Designing a nanobody against the antitoxin AbiGi

The target is the abortive phage resistance protein AbiGi from Gammaproteobacteria, or possibly one domain of it: MPAKSHTLFHFTRSSGTLKSILKNGFWPRYCLEDIKWIEDEDNEFVAYPMVCFCDIPLSRVEEHVGFYGEFGLGLTKEWALKNGMTPVHYISQTSELPKSYNTLVDLLGESDKKDQGWEVLRFMLAHTKPLEGRMSVSGELINKEFHQESEWRYIARNENIHDTIVGNDYKTQEFIEGRNNETKRFCMLKFLPSDIKYIFVRNDSDIPEIIKFIQSELGGYPLNDVLLLISRVTSLESIRNDV

The starting nanobody is: EVQLLESGGGLVQAGDSLRLSCAASGRTLNIYAMGWFRQAPGKEREFVAAIRLGDGSTYYADSVKGRFTISRDNAKNTVYLQMNSLKPEDTAIYYCAARTDPIRLKLSEEKGYNYWGQGTQVTVSS

Here is the predicted structure of the unmutated complex.
Amino acid sequence: MPAKSHTLFHFTRSSGTLKSILKNGFWPRYCLEDIKWIEDEDNEFVAYPMVCFCDIPLSRVEEHVGFYGEFGLGLTKEWALKNGMTPVHYISQTSELPKSYNTLVDLLGESDKKDQGWEVLRFMLAHTKPLEGRMSVSGELINKEFHQESEWRYIARNENIHDTIVGNDYKTQEFIEGRNNETKRFCMLKFLPSDIKYIFVRNDSDIPEIIKFIQSELGGYPLNDVLLLISRVTSLESIRNDV
Amino acid sequence: EVQLLESGGGLVQAGDSLRLSCAASGRTLNIYAMGWFRQAPGKEREFVAAIRLGDGSTYYADSVKGRFTISRDNAKNTVYLQMNSLKPEDTAIYYCAARTDPIRLKLSEEKGYNYWGQGTQVTVSS
Repeated sequence: MPAKSHTLFHFTRSSGTLKSILKNGFWPRYCLEDIKWIEDEDNEFVAYPMVCFCDIPLSRVEEHVGFYGEFGLGLTKEWALKNGMTPVHYISQTSELPKSYNTLVDLLGESDKKDQGWEVLRFMLAHTKPLEGRMSVSGELINKEFHQESEWRYIARNENIHDTIVGNDYKTQEFIEGRNNETKRFCMLKFLPSDIKYIFVRNDSDIPEIIKFIQSELGGYPLNDVLLLISRVTSLESIRNDV
Repeated sequence: EVQLLESGGGLVQAGDSLRLSCAASGRTLNIYAMGWFRQAPGKEREFVAAIRLGDGSTYYADSVKGRFTISRDNAKNTVYLQMNSLKPEDTAIYYCAARTDPIRLKLSEEKGYNYWGQGTQVTVSS
């Protein structure tokens, strides 16, 4: 029997962001996706409002924290499925799938229902990635093997937000902040303490601060839920020392 | 749903200038680009110019480069086509178009545009 994974992980770079997630939920933000595989000559990237999670065993967490940060949360897959999340569809750029998407775009261009069809297609494409590609990190492009992430994705959709931003527009900070503020208003992804299986911090010295934060800011939940949540806090320092 | 309303067409002499306007209304949040196409009598509708509403990038057909300028006012959801040095061969019905899908199709491809105005006549006499 293959090992069952019941947990999706989300990592971040600071305790401040971790605290904000614990208090307010996940904020879907517009994230750049490499679309070279679709042969869009006008745009190399598009941005979708999303929250991303990794379906990886705990033993592979070290590979992710170097890239995404040393603070994080593990949430149940039951919570993810309840919120309509799904694994990313990874495609080979040399397969027939890119051509099939391009053909569908062309066929929809002939249709009286192209508005509806393109909206559906954009949603499907927001859940699709090549096996590897480029991503922008602090304004620099790096190559990454995306399928190694085993990504699950929440794509925010709401009548009051934009479903995409093209990459050239992503460079304007005021514009992006405006779009992210819209998703903050309409699309926050919530959870309960019982949905959390792990809370990671960088060092043992971070643990008391996070526990105090949980007690002070989440103390309105049932006591047993808060106590179990506190029991989920561990440091990556402690895990590394046992290997 | 998006509605497009063109204005500014008319009869002018060769060498004159004319400015077309196109106002978008309705559910305009996802409009990626707007543009102009034209159709002369007996001919296929052809691309004239387009502008991306996000970064303002512009695209022109070779036949109008240097003479026509497309611009936008995002606060009013309006695009403009300034047509200078008009020639009799510019005579056509000019259609405003909008598209919501940013992916793959060139801005010159008519198939990429999912909203269309009713058109405005431009006639250039010699």

The site includes helical target residues such as V105, D106, D115, W118, R122 and D169, strand residues V46 and Y48, and loops around N43 and from E159 to V166. Numbering is sequential along each chain, not by an antibody scheme. All structures and outcomes here are computed predictions of the interface, not measurements.

What does N30→S do in the binder's CDR1? It is predicted to be harmful. The asparagine only grazes target H162 and D163, yet with the shorter serine the nanobody cannot be placed reliably. Such light contact does not explain the loss.

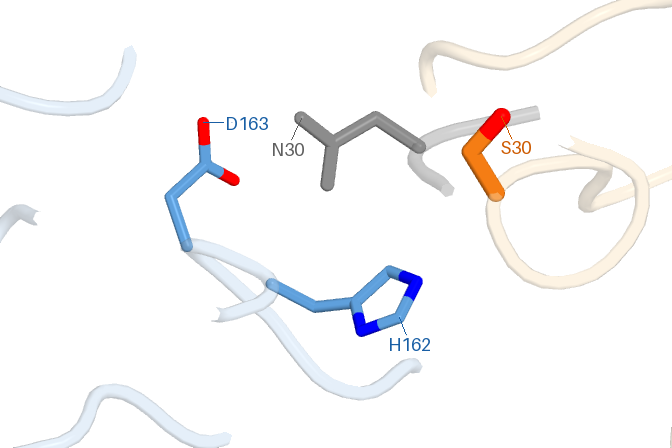
N30→S near target H162 and D163, with the old side chain gray, the new one orange and target residues blue. Dashes in these pictures mark polar contacts in a single prediction; the description keeps to bonds found in a majority of the models.

How does P102→R/Y115→Q fare in CDR3? The pair ranks worse. Binder P102 lies against target V166 and hydrogen-bonds through its backbone to N43, while binder Y115 hydrogen-bonds to target D115. The variant has no dependable pose, and neither replacement can be blamed alone.

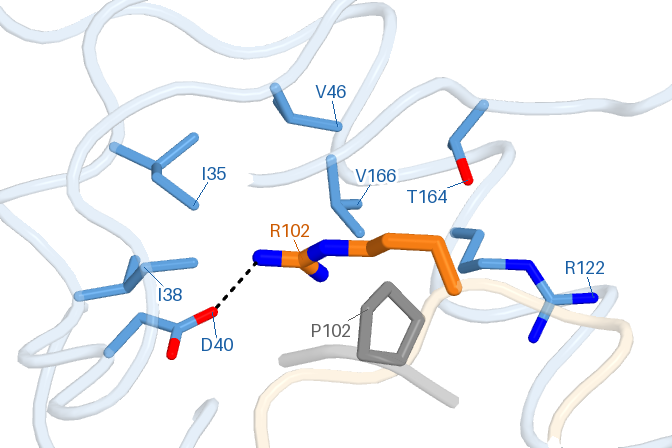
P102→R with target I35, I38, D40, V46, R122, T164 and V166.

What follows from G112→W, also in CDR3? The calculation favors it. Glycine scarcely reaches target W118, whereas tryptophan rests against V105, D106, G109 and W118, probably covering helical surface that was left bare. Elsewhere, binder R27 and R52 gain salt bridges to target E119 and D169, and binder N30 a hydrogen bond to D163, while binder D55 leaves N168 and P102 leaves V166. W112 is carried forward.

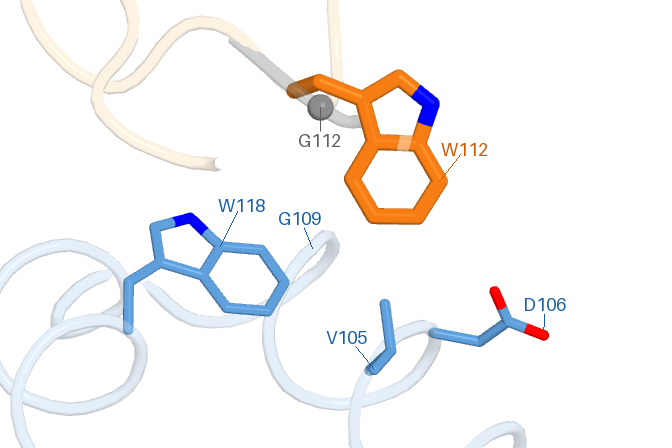
G112→W with target V105, D106, G109 and W118.

What about N114→R in the same loop? It ranks worse than the best design so far. The asparagine sits against target K114 and D115 and hydrogen-bonds to the latter. Arginine gives no trustworthy placement, perhaps because it brings a long, positive side chain beside the target's lysine.

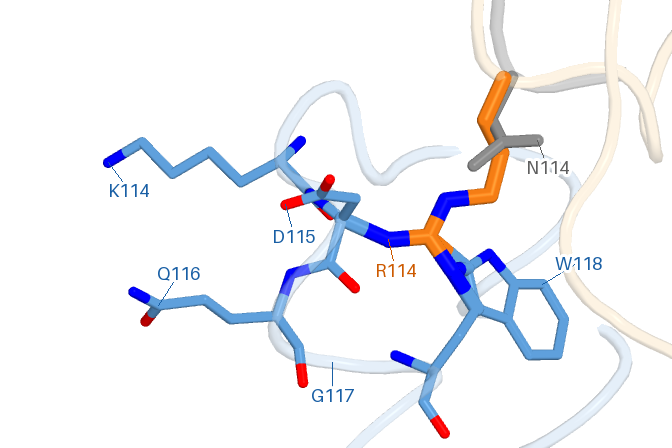
N114→R with target K114, D115, Q116, G117 and W118.

How does CDR2 respond to D55→Y? This is predicted to be very damaging. The aspartate makes a backbone hydrogen bond to target D169, although their negative charges lie close together. Tyrosine removes that like charge, but the complex loses its defined arrangement. The ring may be too bulky here.

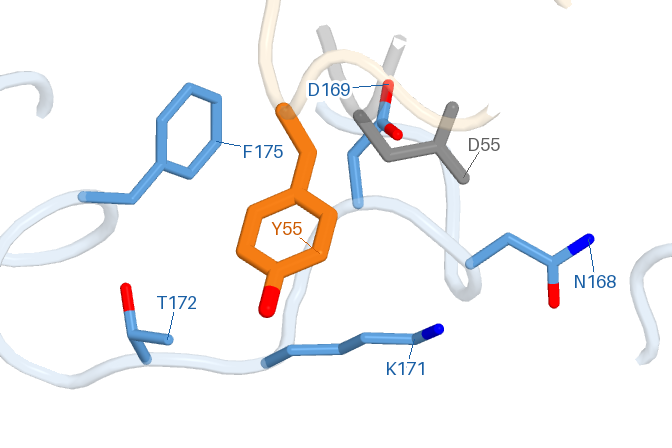
D55→Y with target N168, D169, K171, T172 and F175.

Does T100→S matter in CDR3? It is predicted to be harmless, with no real gain. Threonine hydrogen-bonds to target D115 and, through its backbone, to R122; serine only brushes both. Binder R52 also loses its contacts with target N168 and D169, so these interactions appear dispensable in this setting. T100 stays.

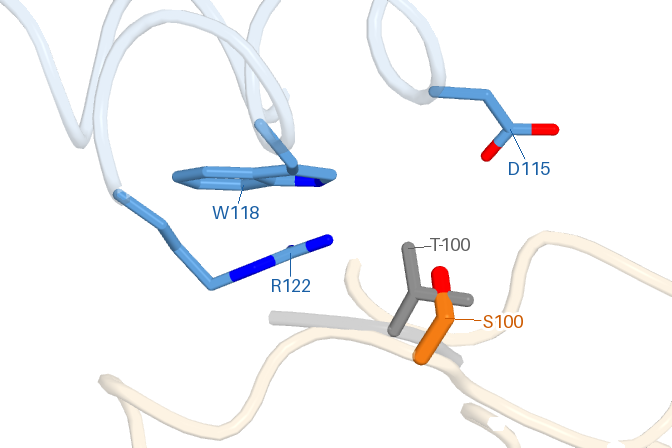
T100→S with target D115, W118 and R122.

What happens with N114→K in CDR3? It is strongly disfavored by the calculation. As with arginine, no reliable pose takes the place of the asparagine's fit against target K114 and D115. Both results suggest that a long, positive side chain is unsuitable, despite the nearby aspartate, though they cannot separate size from charge.

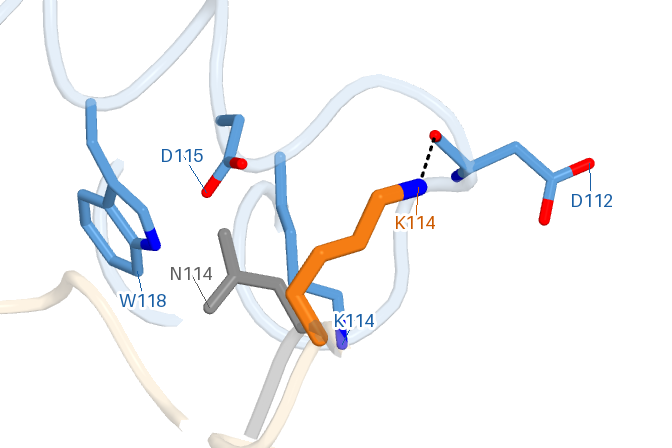
N114→K with target D112, K114, D115 and W118.

And Y113→V, one position earlier? It is predicted to be tolerated, ranking about the same. Tyrosine has little contact with target K114, and valine hydrogen-bonds to it through the backbone, which needs no particular side chain. Binder R52 and N114 lose packing against target N168 and D115, respectively. Y113 is retained.

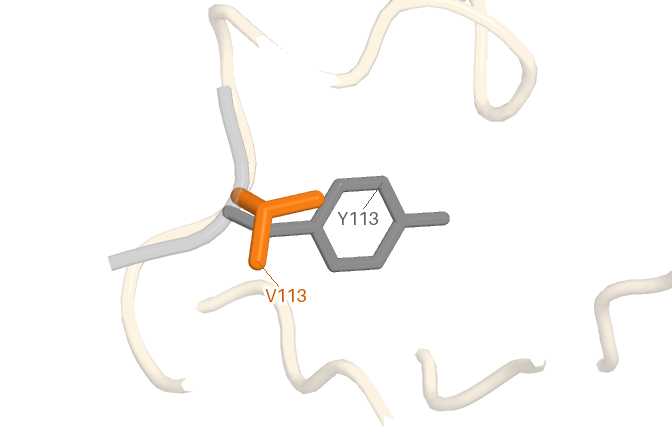
Y113→V, with no target residue near enough to be drawn.

Where does K111→S in CDR3 leave the design? It ranks far worse. Lysine forms a salt bridge with target E110 and a backbone hydrogen bond to target K114. Serine has neither the reach nor the charge for that bridge, which may be why no convincing complex emerges.

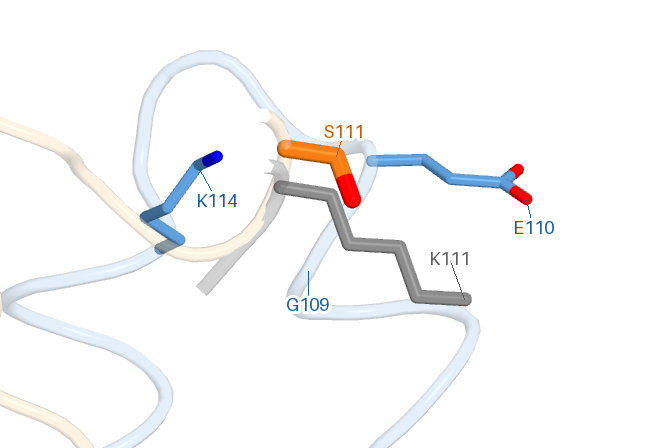
K111→S with target G109, E110 and K114.

What is the effect of Y32→F in CDR1? The ranking is essentially unchanged. Both rings lie against target V166, so the tyrosine hydroxyl seems to add little, although the salt bridge from binder R52 to target D169 is lost. The replacement is not kept.

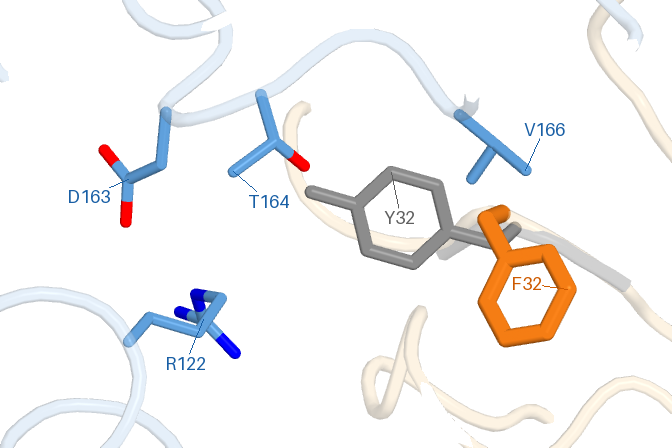
Y32→F with target R122, D163, T164 and V166.

What does Y32→L do at that position? It is predicted to be advantageous. Leucine keeps the contact with target V166, while binder R27 loses its bridge to E119 and binder R52 its contacts with N168 and D169. A smaller aliphatic group may fit beside the valine better than either ring, but the contacts do not show why. L32 joins W112 in the best design so far.

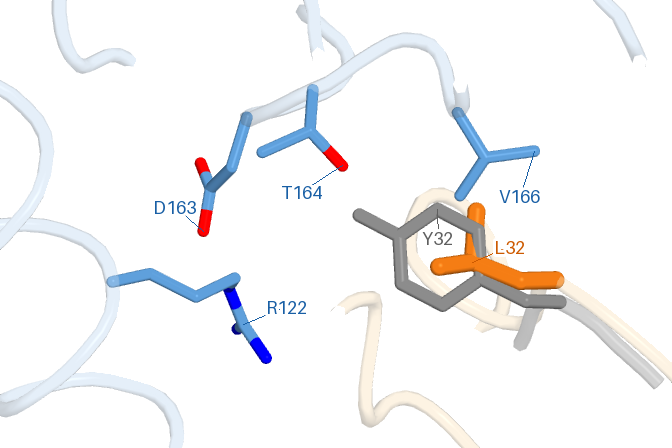
Y32→L with target R122, D163, T164 and V166.

How does R104→M fare in CDR3? It is predicted to be very harmful. Arginine forms salt bridges with target D40 and D106, hydrogen-bonds to target N102 and leans on V105. With methionine the pose becomes uncertain. It is long enough to pack but uncharged, so the polar network is probably what matters.

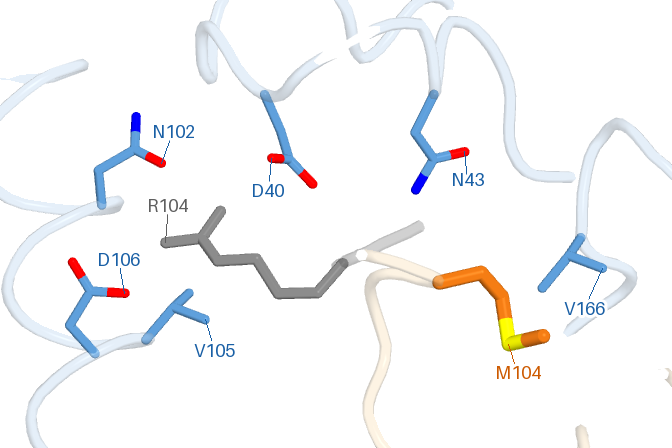
R104→M, laid onto the earlier design's pose, with target D40, N43, N102, V105, D106 and V166.

What comes of D101→L/P102→F in CDR3? Together they are predicted to be helpful. Leucine keeps the aspartate's contact with target W118, offering a nonpolar surface in place of a charge. Proline's packing is with target R122, whereas phenylalanine reaches V46, Y48, R122, L125 and T164 and preserves the backbone hydrogen bond to N43.

Around them, binder I103 shifts from target N43 and L125 to V105, binder T100 loses its backbone bond to R122, binder R104 gains one to D40, and binder R52 regains its bridge to D169. Fuller hydrophobic packing plausibly explains the gain, but neither replacement is tested alone. Both are carried forward.

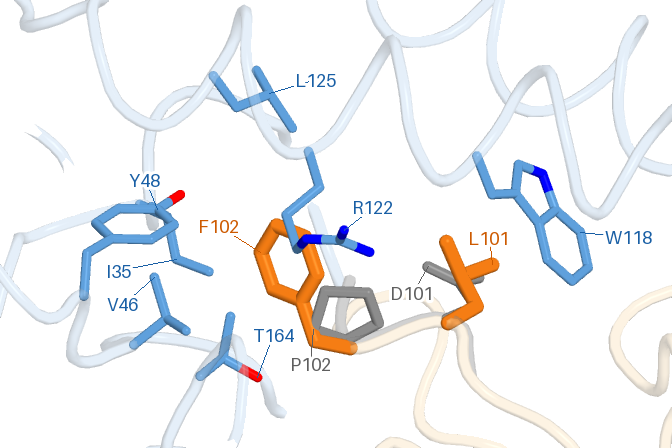
D101→L/P102→F with target I35, V46, Y48, W118, R122, L125 and T164.

What does N30→Q/G54→S bring to CDR1 and CDR2? The combination is disfavored by the calculation. Asparagine hydrogen-bonds to both the side chain and backbone of target D163; glutamine still lies against D163 but bonds to the backbones of I161 and D163. Serine adds a hydrogen bond to target D169, which glycine hardly contacts, while binder D55 loses its backbone bond there. The new bonds may not repay those lost, and the two effects cannot be separated. Neither is kept.

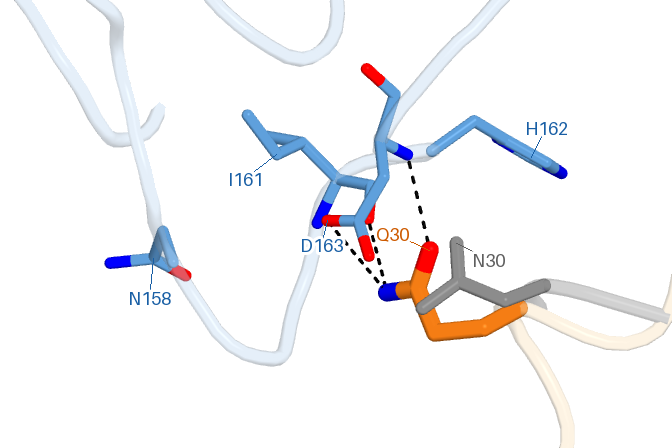
N30→Q with target N158, I161, H162 and D163.

The best design overall carries Y32→L/D101→L/P102→F/G112→W and ranks far better than the start, with moderate confidence in its predicted interface: EVQLLESGGGLVQAGDSLRLSCAASGRTLNILAMGWFRQAPGKEREFVAAIRLGDGSTYYADSVKGRFTISRDNAKNTVYLQMNSLKPEDTAIYYCAARTLFIRLKLSEEKWYNYWGQGTQVTVSS

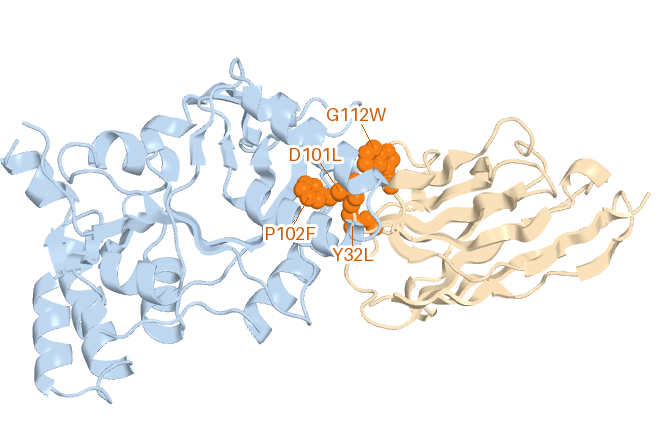
The whole final complex, with the target pale blue, the binder pale orange and side chains that differ from the start as orange spheres.

For this target, the predictions favor hydrophobic coverage supported by well-placed charges, mostly from CDR3. They favor tryptophan at binder position 112 against the target's V105 to G109 stretch and W118, and, as a pair, leucine at 101 on W118 and phenylalanine at 102 toward V46, Y48 and L125. In CDR1, leucine at 32 is preferred over tyrosine or phenylalanine beside target V166.

They also favor keeping binder R104 near target D40, N102 and D106, binder K111 opposite E110, and asparagine at binder positions 30 and 114. Positions 100 and 113 accept the smaller side chains tried. The changes to avoid are removing the positive charge at 104 or 111, placing arginine or lysine at 114, putting tyrosine at 55 and shortening 30 to serine, along with the pairs P102→R/Y115→Q and N30→Q/G54→S.